# Minibinder mutations against a Thermoprotei DUF2118 protein

The target is a DUF2118 domain-containing protein from Thermoprotei.

Target sequence: MEKYNYPEVFVKGLHNGKYCIVQTNNEFYLIEKERLGRDVDRNKVYTNIIYEEILNYVDLVEARIQIDTIVVPEFTLDKKELKGIFVKKDTPLCLIEVKGIQPYVFIKEGDNIDEKDKIAYTITGKGEVRVTKSPCKGIVLLVINLPWEQPEKYILAVVSKDDAREIIIRKS

Starting binder: DITIEDLADHFARKMYRQGRLDRDQEVETYTYTDSNGITYYVIVLYLEDGSYYTIYINIKTILLVKEIFHPAQ

Predicted starting complex, target first:
């Protein structure tokens, strides 16, 4: 029996989420927000948000992130260390839309992909499988499901390897 | 090639985002062939309260055929 750990998105500042990542001397620590000290520098704190709300911080026209962001692809409280992807405000994103009947997105946050890699499948009204290939190379930053759209839609965000910082987040 | 593990991850992630699953989801996967010879991927998603979902996917079409919720006892 396998366990699945889900992604979490942290954005700069204090927000309504339960968890924070605190940056001290180029080290990153996970802490519950209620345990933050009074003296914490808000410029060094990242709070989790509802994942899909990251769209409020994505400029869909200019294709860039509008706030310093840490994505944790496999968030869990059961490990001493977590891997994260740090991107700065105004980092360009390759935005990919996938929509159709029963879209299947098989890439995950943290994956390295190349141009023309198969990243998603949709099913046409005739029952045929259609393949989406990546238009860009980089690290998968966000996999955002918009199930209320008709037809169902995903927005995928890919960031250049040079623009992403892979970090280790230690449990405090 | 789409694996049962790919499909399990896809549906678990989607249903978690819909608020239907717990964090750190336990997942069971297997195949099942019915009396008509139709084979399905079967994905079981267990919740902490003892309830679970069973998802059937036709192995040839990759279409979700049935989703069943089993309440806790």
């Amino acid at each position: 029996m396998e366990k699945y750990n889900y992604p979490e998105v942290f954005v700069k500042g204090l927000h309504n989420g339960k968890y924070c990542i605190v940056q001290t001397n180029n080290e990153f620590y996970l802490i519950e927000k209620e345990r933050l000290g009074r003296d914490v520098d808000r410029n060094k704190v990242y709070t989790n948000i509802i994942y899909e709300e990251i769209l409020n911080y994505v400029d869909l026209v200019e294709a860039r992130i509008q706030i310093d962001t840490i994505v944790v692809p496999e968030f869990t409280l059961d490990k001493k260390e977590l891997k994260g992807i740090f991107v700065k405000k105004d980092t360009p994103l390759c935005l990919i839309e996938v929509k159709g009947i029963q879209p299947y997105v098989f890439i995950k946050e943290g994956d390295n992909i190349d141009e023309k890699d198969k990243i998603a499948y949709t099913i046409t009204g005739k029952g045929e499988v259609r393949v989406t290939k990546s238009p860009c190379k980089g690290i998968v930053l966000l996999v955002i499901n918009l199930p209320w759209e008709q037809p169902e839609k995903y927005i995928l965000a890919v960031v250049s390897k040079d623009d992403a910082r892979e970090i280790i987040i230690r449990k405090s | 090639d789409i694996t049962i593990e790919d499909l399990a991850d896809h549906f678990a992630r989607k249903m978690y985002r819909q608020g239907r699953l717990d964090r750190d989801q336990e997942v069971e996967t297997y195949t099942y062939t019915d009396s008509n010879g139709i084979t399905y991927y079967v994905i079981v998603l267990y919740l902490e309260d003892g309830s679970y979902y069973t998802i059937y996917i036709n192995i040839k079409t990759i279409l979700l055929v049935k989703e069943i919720f089993h309440p806790a006892q």

Every structure and effect reported here comes from a computed prediction, not a measurement.

## The binder's first helix

The first design, Glu5Leu, ranks about the same as the starting binder, which remains the parent. Glu5 makes a backbone hydrogen bond to target Tyr4, whereas leucine only grazes target Glu2 and Tyr4. Binder Asp9 gains a backbone hydrogen bond to the same tyrosine, which may compensate.

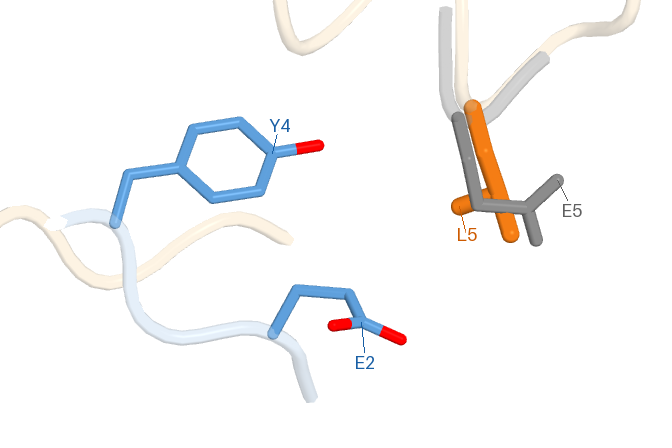
Glu5Leu near target Glu2 and Tyr4, with the old side chain in gray, the new one in orange and target residues in blue. Throughout, dashed lines are the polar contacts of just the one model drawn; a bond that most other predictions lack is treated as absent in the text.

Lys14Glu is predicted to diminish binding and is dropped. Lys14 forms a salt bridge with target Glu152, so the mutation probably replaces attraction with repulsion. The mutant cannot be placed reliably on the target, leaving its contacts unknown.

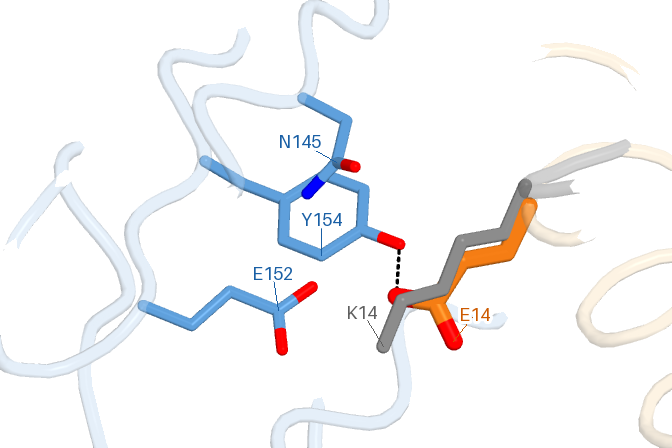
Lys14Glu with target Asn145, Glu152 and Tyr154.

## The loops and first strand

Gln25Asn + Thr61Ile leaves the ranking essentially unchanged, and the parent stays. In the loop after helix 1, Asn25 keeps glutamine's backbone pairing with target Tyr4 and its packing on Tyr6, and adds a hydrogen bond to Tyr6. Binder position 61, in a later loop, only brushes target Ile123 with either side chain.

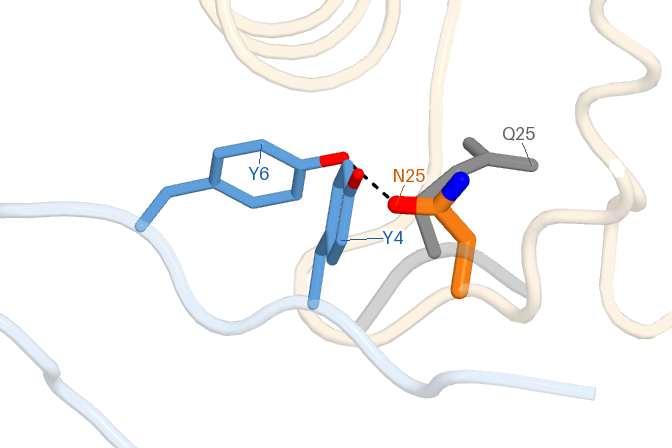
Gln25Asn with target Tyr4 and Tyr6.

Val27Tyr + Leu63Pro is also predicted to have little effect on binding and is not kept. In strand 1, Tyr27 preserves valine's backbone hydrogen bond to target Glu2 and its contact with Tyr4, while adding packing against Glu2. Loop residue 63 still rests on target Ile123. Several helix 1 contacts disappear, possibly offsetting any gain.

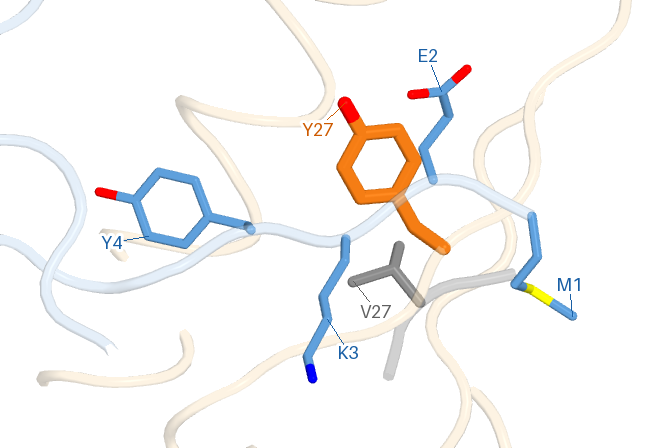
Val27Tyr alongside target Met1, Glu2, Lys3 and Tyr4.

## Helix 1 and the adjoining loop

His10Tyr + Asp24Asn ranks far better and becomes the parent. Like histidine, Tyr10 hydrogen-bonds to the backbone of target Pro103 and packs against Tyr104 and Tyr154. It also reaches target Val105 and Phe106 and hydrogen-bonds to Tyr154. In the loop, neutral Asn24 removes a negative charge that lay near target Asp78. Fuller packing and reduced repulsion are both plausible causes, and this design cannot separate them.

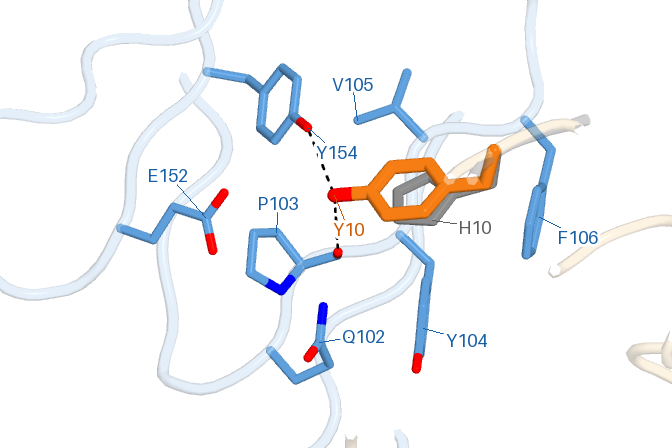
His10Tyr among target Pro103, Tyr104, Val105, Phe106 and Tyr154.

Tyr10Met is predicted to diminish binding sharply, so tyrosine stays. Methionine loses both hydrogen bonds and, of tyrosine's packing partners, retains only target Tyr104. A flexible chain appears unable to cover this largely aromatic patch as a broad, flat ring does.

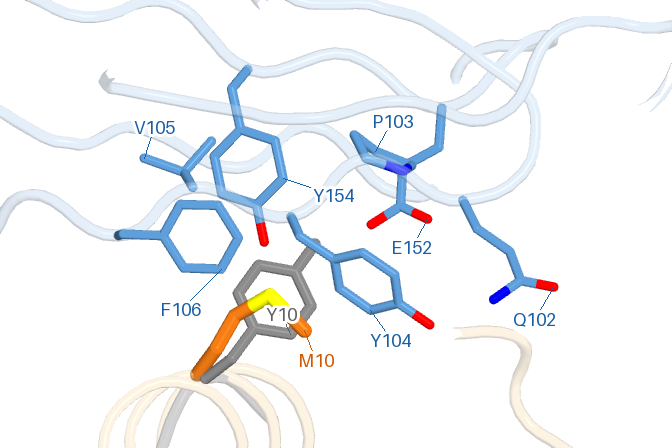
Tyr10Met among target Pro103, Tyr104, Val105, Phe106 and Tyr154.

Glu5Leu, now made on the new parent, ranks far worse and is discarded. Both side chains make only marginal contact with target Tyr4. Binder Gln18 loses a hydrogen bond to target Asn145, but the contacts do not explain so large a drop. A mutation that is neutral in one background can be costly in another.

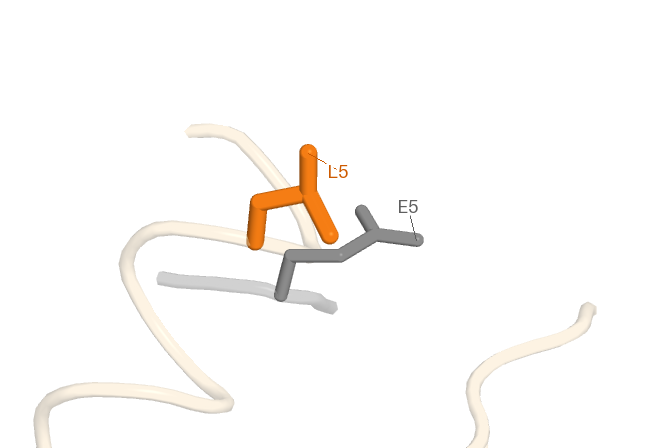
Glu5Leu, with no target residue close enough to be drawn.

Arg13Tyr + Leu21Arg also ranks far worse and is not carried forward. In the parent, helix residue Arg13 lies against target Tyr6 and Lys108, despite sharing the lysine's charge, and loop residue Leu21 just skims Tyr6. The mutant yields no dependable bound structure, and the loss cannot be assigned to either mutation.

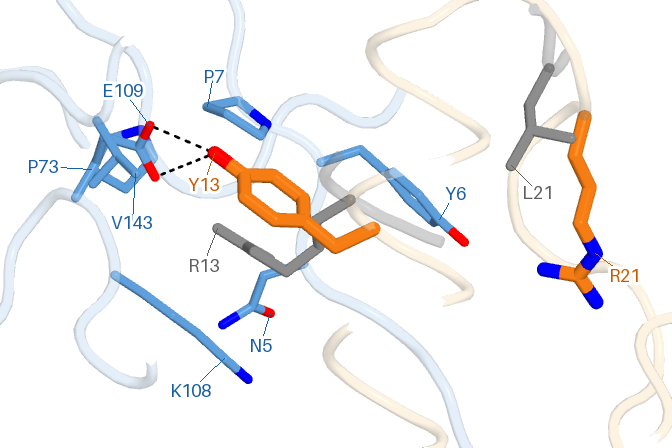
Arg13Tyr + Leu21Arg, with target residues including Tyr6, Pro7, Lys108 and Glu109.

Asp9Glu is predicted to boost binding and gives the next parent. Both acids pack against target Tyr4 and form a salt bridge with Lys108, but glutamate, one methylene longer, also packs along that lysine. Further down the helix, binder Arg17 gains a salt bridge to target Glu52 and a hydrogen bond to the Val143 backbone. The extra reach may let the helix sit more comfortably while keeping its charge pair.

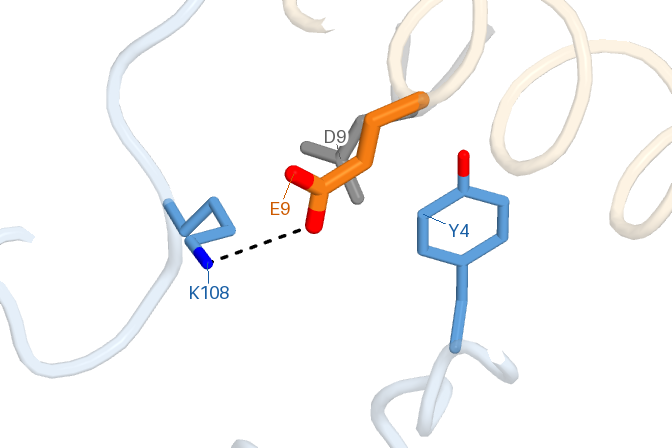
Asp9Glu with target Tyr4 and Lys108.

## Around target Ile123 and Tyr4

With Leu63Phe, the design ranks worse, and leucine is retained. Leu63 lies against target Gln102 and Ile123, whereas phenylalanine keeps Ile123 but trades Gln102 for Gly127. Since proline was tolerated here in an earlier pair, the bulk of the ring is a likelier problem than the absence of leucine.

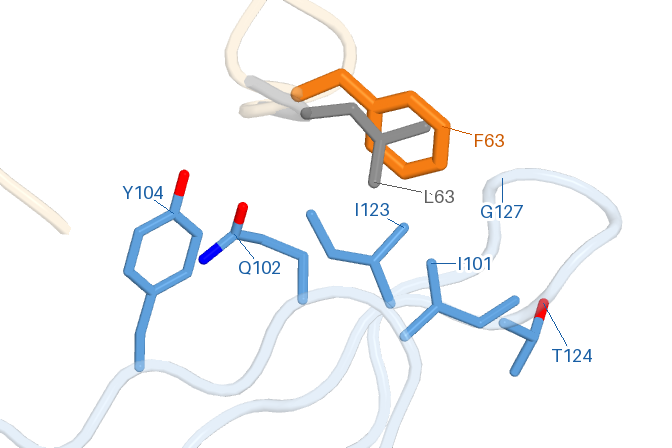
Leu63Phe with target Gln102, Ile123 and Gly127.

Ala8Arg is predicted to diminish binding and is set aside. On helix 1, alanine hardly meets target Tyr4, while arginine packs against Glu2 and Tyr4 and hydrogen-bonds to the latter. However, binder Arg23 and Gln25 lose hydrogen bonds to the target's Phe75 backbone and Tyr6, respectively. The long side chain may gain its contacts by unsettling that loop.

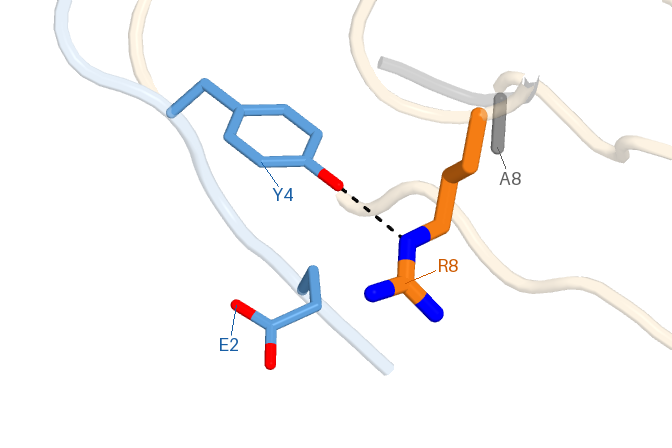
Ala8Arg with target Glu2 and Tyr4.

Gln25Ser + Ile62Leu ranks better, and both mutations pass into the parent. Serine gives up glutamine's hydrogen bond to target Tyr6 and makes only slight contact with Glu2 and Lys3. Loop residue 62 keeps its backbone hydrogen bond to target Tyr104, but its packing shifts from that ring to Ile123. Binder Val27 gains backbone pairing with target Glu2, and binder Tyr46 meets target Met1. A better-seated target N-terminus could contribute, although neither mutation is tested alone.

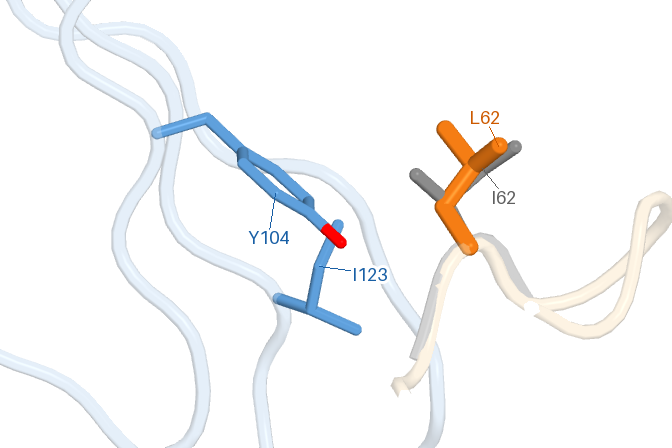
Ile62Leu with target Tyr104 and Ile123.

## Along helix 1 and into the loop

Tyr10Phe leaves predicted binding about level, so the parent keeps tyrosine. Phenylalanine loses the hydrogen bonds to target Pro103 and Tyr154 yet preserves packing with Tyr104, Val105, Phe106 and Tyr154. Taken with the methionine result, this suggests that the ring matters much more than its hydroxyl.

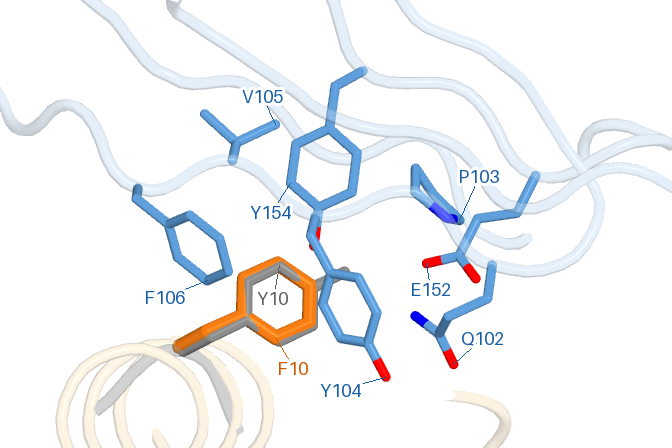
Tyr10Phe among target Pro103, Tyr104, Val105, Phe106 and Tyr154.

Met15Leu is predicted to boost binding and is adopted. Neither side chain touches the target consistently, so the contacts do not account for the gain. Leucine may steady the helix or its packing within the binder.

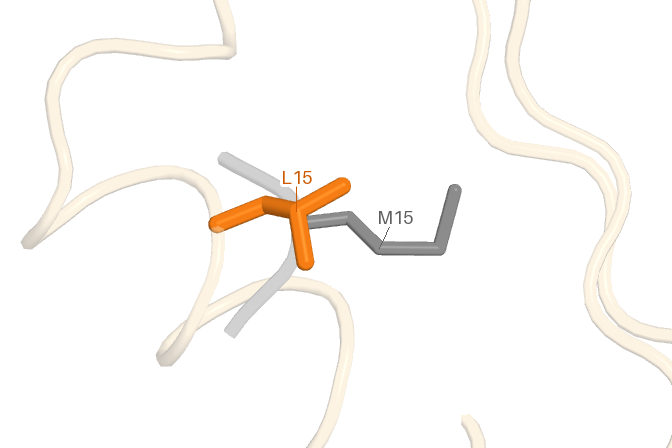
Met15Leu, with no target residue near enough to be shown.

The design carrying Gln18Glu + Ser25Phe ranks far worse and is abandoned. Gln18 packs against target Glu52, whereas Glu18 loses that contact and only grazes Asn145 and Pro147. Phe25 presses on target Lys3 and Tyr4, where serine made little contact, and binder Ala12 and Tyr16 lose their contacts with target Tyr6 and Glu8, respectively. Repulsion from the new acid, crowding by the ring, or both could be responsible.

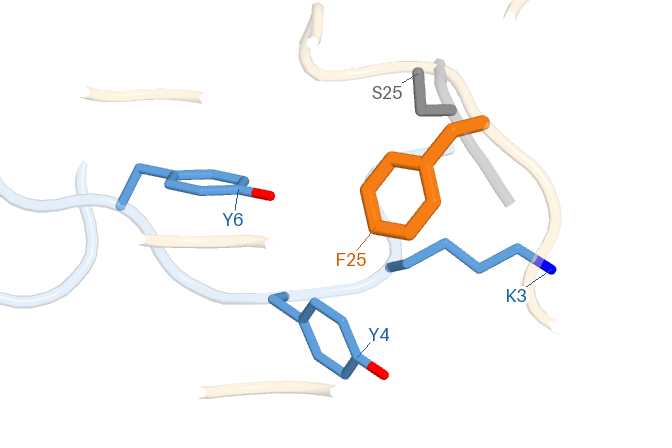
Ser25Phe with target Lys3, Tyr4 and Tyr6, the old binder laid onto the new pose.

Leu7Lys ranks worse, and the parent stands. Lysine still packs against target Tyr104, as leucine does, but binder Asp6 loses contact with target Phe106, and binder Tyr10 with Phe106 and Tyr154. A charged, flexible side chain at the edge of this aromatic patch appears to loosen its neighbors' fit.

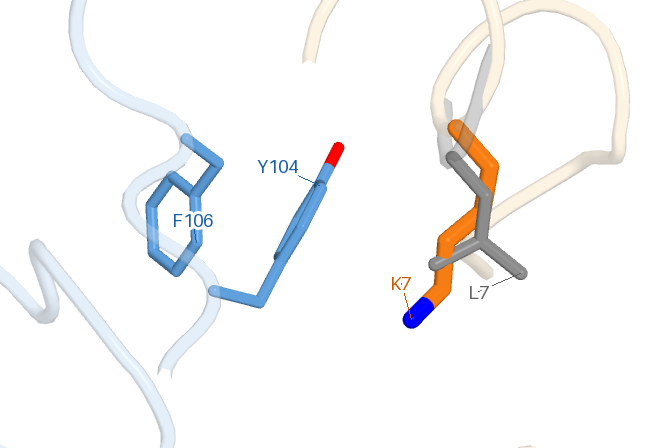
Leu7Lys with target Tyr104 and Phe106.

Arg17Phe is predicted to diminish binding and is not kept. Arg17 packs against target Tyr51 and Val143, makes a backbone hydrogen bond with Glu52 and forms a salt bridge with Glu109. Phenylalanine only packs against target Pro7 and Tyr51. Nonpolar contact apparently cannot replace the polar interactions at a site flanked by acids.

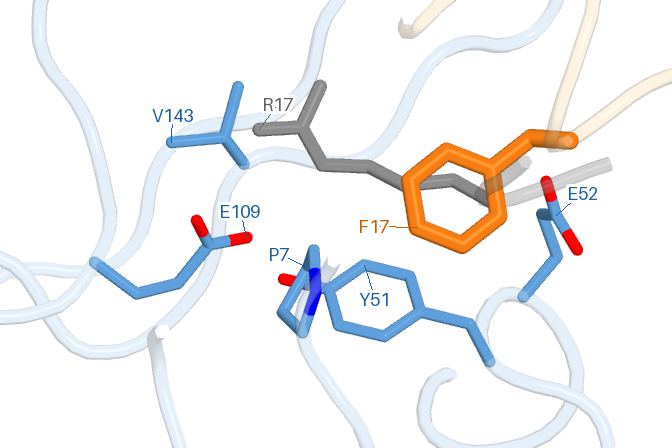
Arg17Phe with target Pro7, Tyr51, Glu52, Glu109 and Val143.

## The assembled interface

The best design overall carries Asp9Glu + His10Tyr + Met15Leu + Asp24Asn + Gln25Ser + Ile62Leu. It ranks far better than the starting binder, and its interface is predicted with confidence.

Final binder: DITIEDLAEYFARKLYRQGRLDRNSEVETYTYTDSNGITYYVIVLYLEDGSYYTIYINIKTLLLVKEIFHPAQ

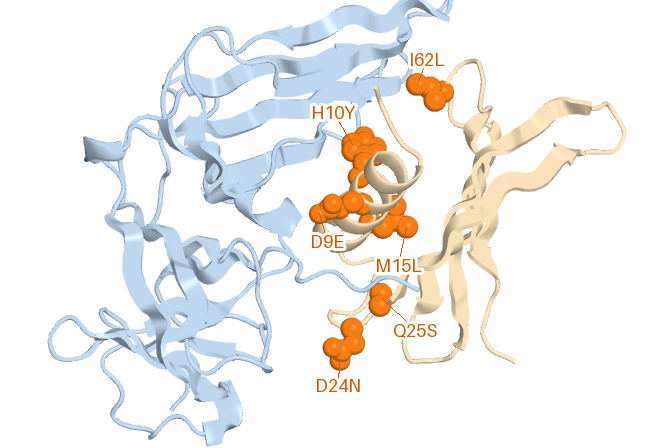
The final complex, with the target in pale blue, the binder in pale orange and side chains that differ from the start as orange spheres.

The predictions favor a helix that combines aromatic packing with matched charges. Binder position 10 needs a broad ring, tyrosine or phenylalanine, against target Tyr104, Val105, Phe106 and Tyr154, with nonpolar Leu7 beside it. Binder Glu9 pairs with target Lys108, Lys14 with Glu152, and Arg17 with Glu109. Leucine is preferred to methionine at binder position 15, without direct contact.

Outside the helix, binder Val27 pairs through its backbone with target Glu2, and binder Leu62 and Leu63 cover target Ile123. Neutral Asn24 and small Ser25 suit the loop, though the support for them and for Leu62 comes from paired mutations.

The predictions disfavor methionine at binder position 10, lysine at 7, arginine at 8, an acid at 14, and phenylalanine at 17 or 63. Glu5 is best left in place, and the pairs Arg13Tyr + Leu21Arg and Gln18Glu + Ser25Phe are best avoided.